User: The target is a molluscan calponin-homology (CH) domain-containing protein.

Target sequence: MTSTTIAMILPVMAEHRAKKSGLAADIDRKLEQRYDEVESGGTTNSIMVWINAVVGKDHEEIPSHFFKELHRSLRDGIMLCKLINKLLDAQGKPPVKFSKKCASPFVAMGNIEAFCNGCTAYGLKKESQFQSTDLWEGRKGAFLNVVNCIHSLGFLANEKGYAVTYTGKEEKFLDTE

Starting binder: NPSSEEQLEEYVEQLEIYAKAAEEMKNQPDDDDDEDEKYAVKQALKQYKRIAKKFLKFLKENQ

Modelled complex:
């Protein structure tokens, strides 16, 4: 059944690509511009500083907040799973299971899914979360969802009294009680 | 509120990423005794199947 489902979708996916769509490229370009604004506005730096402060003793630190280095550091999901497990532990909740050895993209995507499940267990709304493919893919437009998720997670951790304060700047419409 | 075309593109993009990752996995030996790795692979496969089922449902509903 499972391989049958996957086999059924492959021809439809190929047909879609044969028709080519300019709409997807336009949307991606707009999201890439938004990502650059978020990066220059300091949010990616705040995320880097916070993640390094929480898990820098247990994982190689993120060397730079610029897209290439930030994405590479987070891509296999390991650092994010260590992050959410620190937050869960402070709330007396069980850790998510993940692999510290990333032998394949599928292992990385499994780790990323575990991180998202941990975010749900910690109380982060699904609307603030991202798809595993958003992180695995190396595009700024998709990665914006990851940045927004971690930003929201940082504020939630502050609300829960986590010992390491996230110092990202709030937007007015995201500053709700 | 993505249009039907935008939603279709999103499904195809996600599924292409999973399909490429699955092909990469076939080219890499894994440690059959690593329970954490087995668990991560299981979770990724579960998500891939879930997205594929959602895509098929979307196609039926938009046909």

Model: Every structure and outcome here is computed, and none has been confirmed by experiment.

User: In the first round, is a binder with glutamine in place of Glu5, histidine in place of Leu15 and arginine in place of Lys49 a gain or a loss?

Model: A predicted loss, so the starting binder remains the parent sequence. Gln5 loses the hydrogen bond to target Ser21, and Arg49 only grazes target Met1. His15 still meets target Ile9 and Met13, but its polar ring may suit these hydrophobic residues less than leucine does.

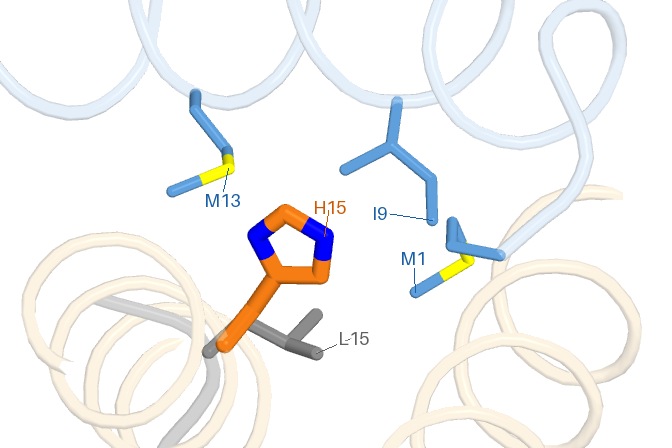
Histidine (orange) in place of Leu15 (gray), with target Met1, Ile9 and Met13 (blue). These views use one predicted model apiece and draw its polar contacts as dashes; a bond that most other predictions lack is treated as absent in the text.

User: Should I prioritize glutamine in place of Tyr39, threonine in place of Ala40 and methionine in place of Ala52?

Model: No, predicted binding falls. In the binder's second helix, Thr40 adds a hydrogen bond to the backbone of target Ser99 and Met52 reaches target Thr5, while Gln39 nearly lets go of target Lys97. Binder Ala44 also leaves target Met109, so the added bulk may disturb how this helix sits.

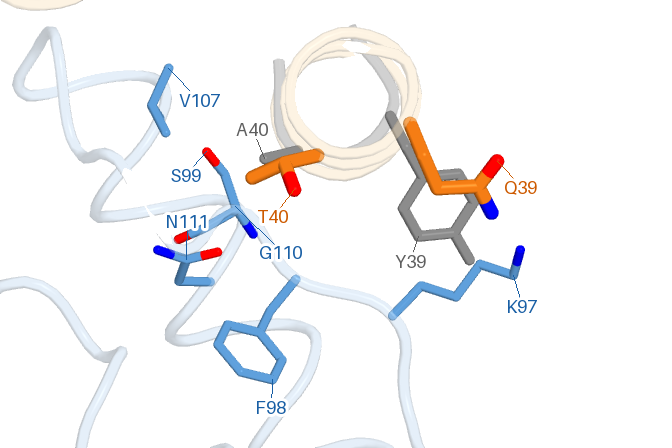
Threonine in place of Ala40 and glutamine in place of Tyr39, with target Lys97, Ser99 and Val107.

User: Predict the consequence of threonine in place of Glu9, valine in place of Leu15 and methionine in place of Ala21.

Model: Probably much weaker engagement, with no reliable placement of the binder. Ala21 sits against target Pro105 and Phe106, where methionine may not fit. The parent's Glu9 contacts with target His16 and Arg17, and its Leu15 packing, could also suffer.

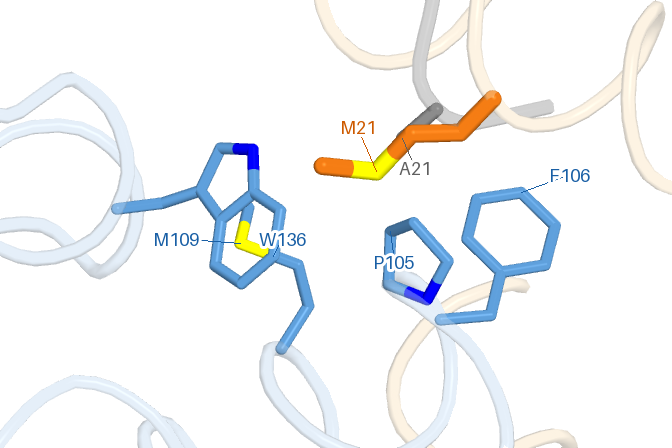
Methionine in place of Ala21, with target Pro105, Phe106, Met109 and Trp136.

User: Gain, loss or no change from arginine in place of Glu13?

Model: A predicted gain, and this becomes the parent sequence. Glu13, in the first helix, pairs with target Arg139 but lies near the like charge of target Glu137. Arginine forms salt bridges with target Asp134 and Glu137 and hydrogen-bonds to Thr133. Matching this acidic patch apparently outweighs having Arg139 nearby.

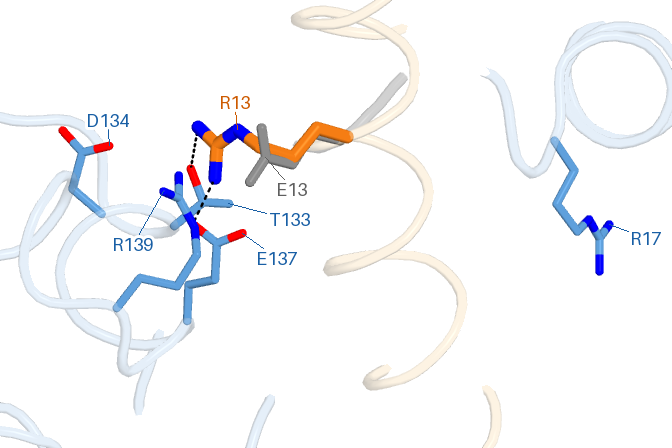
Arginine in place of Glu13, with target Thr133, Asp134, Glu137 and Arg139.

User: What's the likely effect of asparagine in place of Arg13, valine in place of Ala22, histidine in place of Asp36 and leucine in place of Glu37?

Model: Likely a large loss in binding. Asn13 hydrogen-bonds to target Glu137 but cannot form arginine's salt bridges, a plausible cause that is not isolated here. Val22 packs against target Phe106, His36 shifts from target Ser99 to Lys97 and Phe98, and Leu37 stays on target Val107.

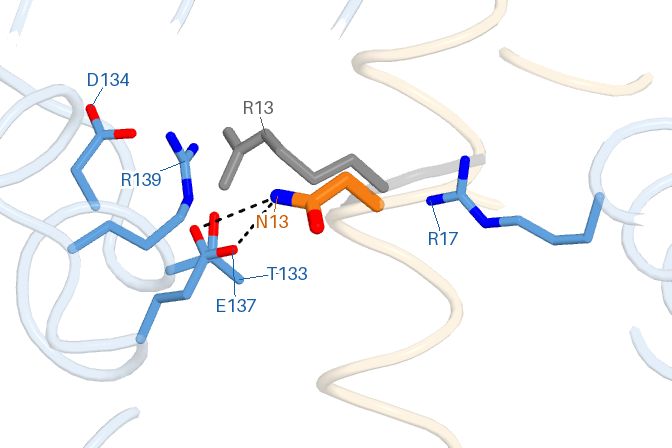
Asparagine in place of Arg13, with target Thr133, Asp134, Glu137 and Arg139.

User: What happens to binding if we go with arginine in place of Lys53?

Model: It's predicted to be roughly unchanged, so the parent stays. Lysine only brushes target Thr5, and arginine keeps the charge without finding a lasting partner.

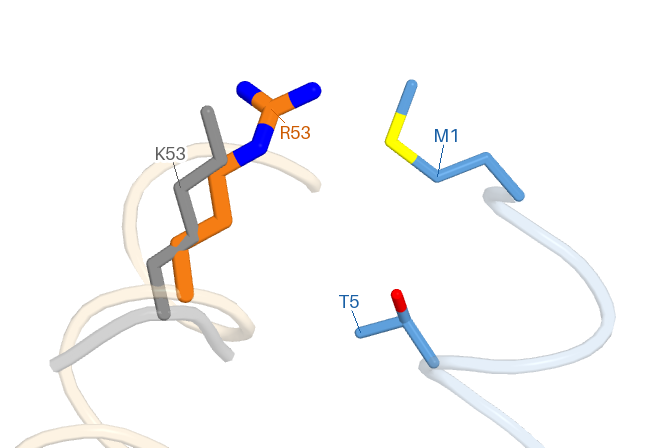
Arginine in place of Lys53, with target Met1 and Thr5.

User: In your view, is alanine in place of Tyr18 a gain or a loss?

Model: A large loss, by the prediction. The tyrosine ring lies against target Phe106, Met109 and Thr133, a surface alanine can hardly reach. Binder Arg13 and Gln14 also lose their hydrogen bonds to Thr133, suggesting that the ring both fills space and steadies its neighbors.

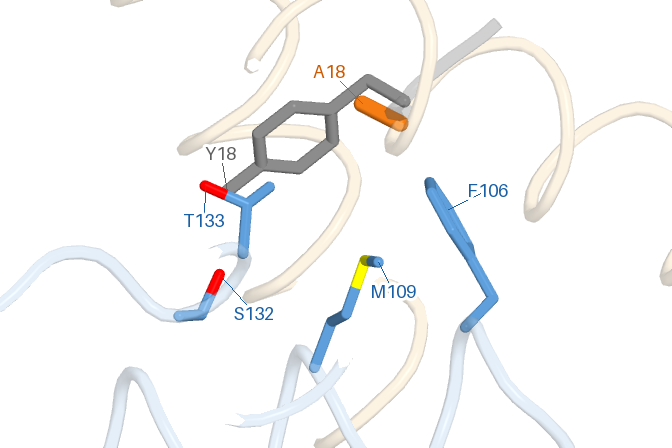
Alanine in place of Tyr18, with target Phe106, Met109, Ser132 and Thr133.

User: Should I prioritize leucine in place of Lys26, glycine in place of Tyr39 and isoleucine in place of Val41?

Model: No particular reason; expected binding is about the same, and the parent stays. Position 26 stays clear of the target, Gly39 gives up target Lys97, and Ile41 adds target Val107 to its Phe106 contact. Either Tyr39 matters little or the effects offset.

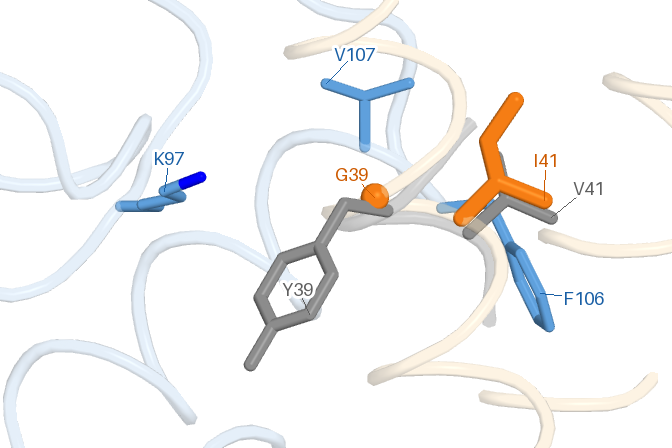
Isoleucine in place of Val41 and glycine in place of Tyr39, with target Lys97, Phe106 and Val107.

User: Predict the consequence of asparagine in place of Pro2, leucine in place of Gln43 and leucine in place of Lys60.

Model: Probably stronger engagement, and all three enter the parent sequence. Gln43 only skims target Gly110 and Asn117, whereas leucine settles against target Glu113 and Ala114, presumably covering their nonpolar atoms. Positions 2 and 60 have no lasting target contact before or after, so Leu43 is the likeliest contributor, though it isn't tested alone.

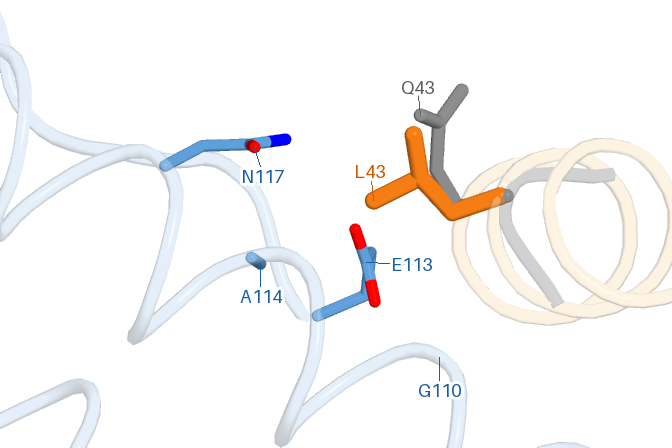
Leucine in place of Gln43, with target Gly110, Glu113, Ala114 and Asn117.

User: Gain, loss or no change from serine in place of Gln28, lysine in place of Glu35 and threonine in place of Leu59?

Model: No real change is predicted, so none is kept. Ser28, in the binder's loop, loosens the contact with target Ser104, Lys35 loses a faint one with target Lys97, and Thr59 still meets target Val12. These positions seem tolerant.

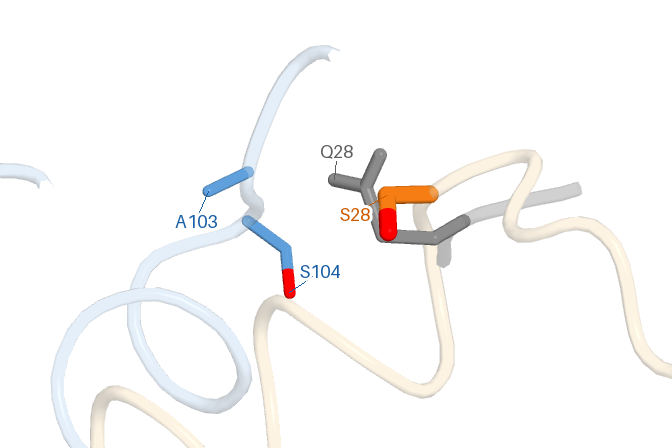
Serine in place of Gln28, with target Ala103 and Ser104.

User: What's the likely effect of glutamate in place of Ala44?

Model: Likely a large loss in binding, with no dependable model of the complex. Ala44 nestles against target Phe106 and Met109. Glutamate would probably crowd that hydrophobic spot and bury an unpaired charge.

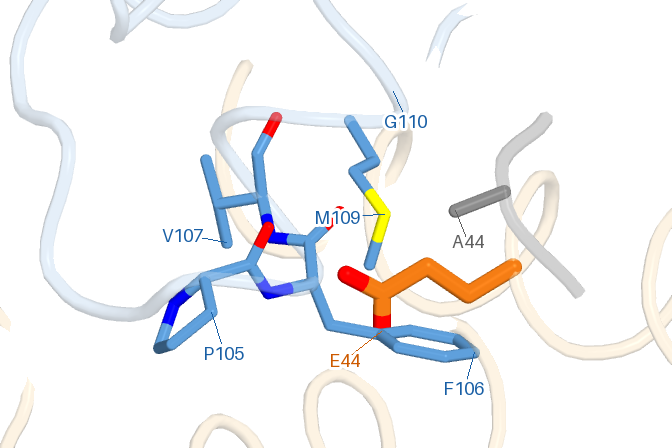
Glutamate in place of Ala44, overlaid on the parent's pose, with target Phe106, Met109 and Gly110.

User: What happens if we go with serine in place of Glu9, serine in place of Glu24 and tryptophan in place of Gln28?

Model: Predicted binding hardly moves, and the parent stays. Ser9 touches target His16 only lightly, as Glu9 does in this parent. Ser24 draws back from target Pro105, while Trp28 trades target Ser104 for Phe106, with no net benefit.

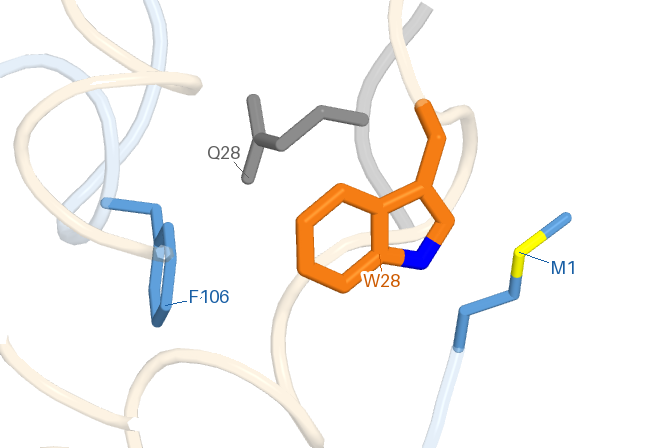
Tryptophan in place of Gln28, with the parent overlaid on the new pose, and target Met1 and Phe106.

User: Is it a gain or a loss with aspartate in place of Glu9, threonine in place of Ile17, glutamine in place of Ala52 and alanine in place of Leu56?

Model: Seemingly neither; the prediction is a wash, and nothing carries forward. Thr17 keeps isoleucine's contacts with target Met109, Thr133 and Glu137 and adds a hydrogen bond to Glu137. Asp9 meets target His16, and Gln52 meets target Ile9. However, Ala56 pulls away from target Thr5, Met8 and Ile9, and binder Arg13 loses its salt bridges, so the effects may cancel.

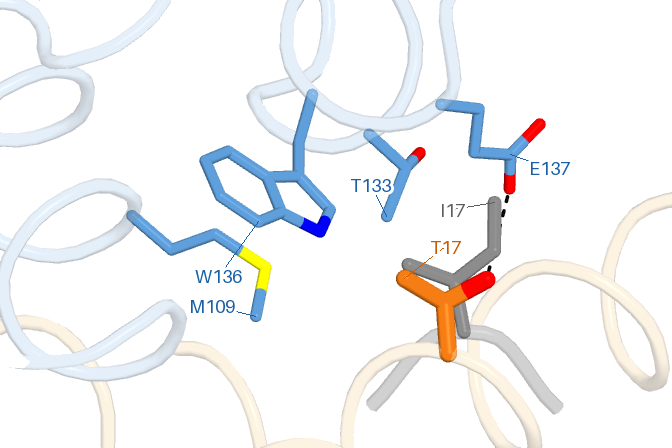
Threonine in place of Ile17, with target Met109, Thr133, Trp136 and Glu137.

User: Should I prioritize leucine in place of Glu6, threonine in place of Ile17, alanine in place of Val41 and glutamate in place of Lys49?

Model: Yes, predicted binding rises, and all four join the parent sequence. Glu6 hardly reaches target Ile27, whereas leucine covers the hydrophobic patch of target Leu23, Ala24 and Ile27. Thr17 again hydrogen-bonds to target Glu137, Glu49 rests on target Ile6, and Ala41 eases off target Phe106. Binder Arg13 loses target Asp134 and Thr133 but keeps Glu137. Leu6 is a plausible driver, though no variant isolates it.

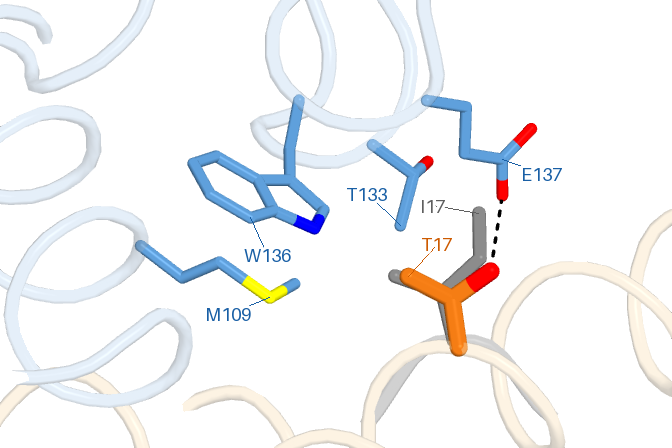
Threonine in place of Ile17, with target Met109, Thr133, Trp136 and Glu137.

User: Predict the consequence of leucine in place of Ala21, phenylalanine in place of Leu43, threonine in place of Lys53 and asparagine in place of Phe55.

Model: Probably far weaker engagement, with no trustworthy binding pose. Leucine may crowd target Pro105 and Phe106, as suspected for methionine. Asn55 also removes a ring that covers target Ile9, Val12 and Met13, and the substitutions at 43 and 53 could contribute too.

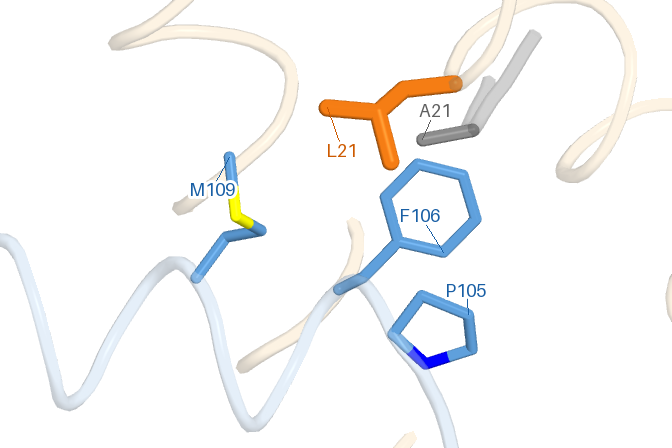
Leucine in place of Ala21, with target Pro105, Phe106 and Met109.

User: Gain, loss or no change from leucine in place of Glu9, arginine in place of Thr17, isoleucine in place of Asp36 and asparagine in place of Phe55?

Model: A large predicted loss, again without a convincing pose. Leucine cannot supply the hydrogen bonds Glu9 now makes to target Ser21, arginine may be too long beside target Met109 and Thr133, and Ile36 removes a charge near target Phe98 and Ser99. Asn55 recurs from the previous round, making it suspect but not proving it responsible.

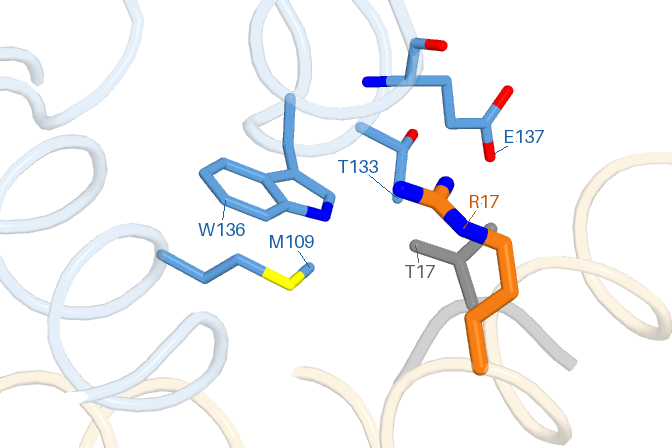
Arginine in place of Thr17, overlaid on the parent's pose, with target Met109, Thr133 and Glu137.

User: Which design is best overall, and what does this target want?

Model: The best is the parent from round fourteen, carrying Asn2, Leu6, Arg13, Thr17, Ala41, Leu43, Glu49 and Leu60. It has a confidently modelled interface and is predicted to bind far better than the start.

Final binder: NNSSELQLEEYVRQLETYAKAAEEMKNQPDDDDDEDEKYAAKLALKQYERIAKKFLKFLLENQ

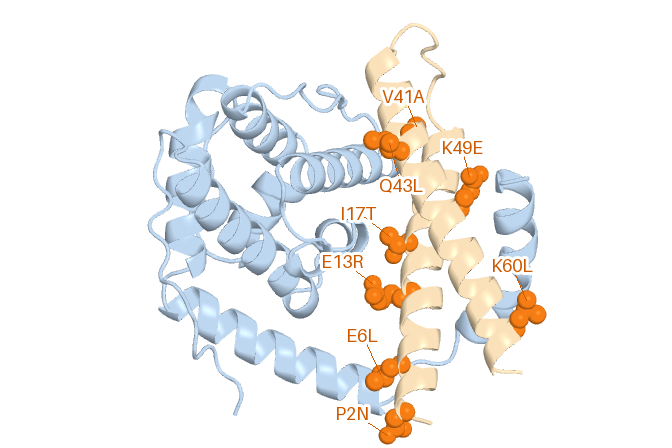
The final complex, with the target pale blue, the binder pale orange and side chains that differ from the start as orange spheres.

The clearest evidence comes from single substitutions. The predictions favor arginine at binder position 13, facing target Glu137; tyrosine at 18, against target Met109 and Thr133; and alanine at 44, against target Phe106 and Met109.

Less certainly, from combined substitutions, they favor alanine at binder position 21 beside target Pro105 and Phe106, Leu15 and Phe55 over target Ile9 and Met13, Leu6 on the patch around target Leu23, and Leu43 beside target Ala114. Position 17 accommodates isoleucine or threonine.

They argue against glutamate at binder position 13 or 44 and against shrinking Tyr18, and more tentatively against bulk at 21 or polar side chains at 15 and 55.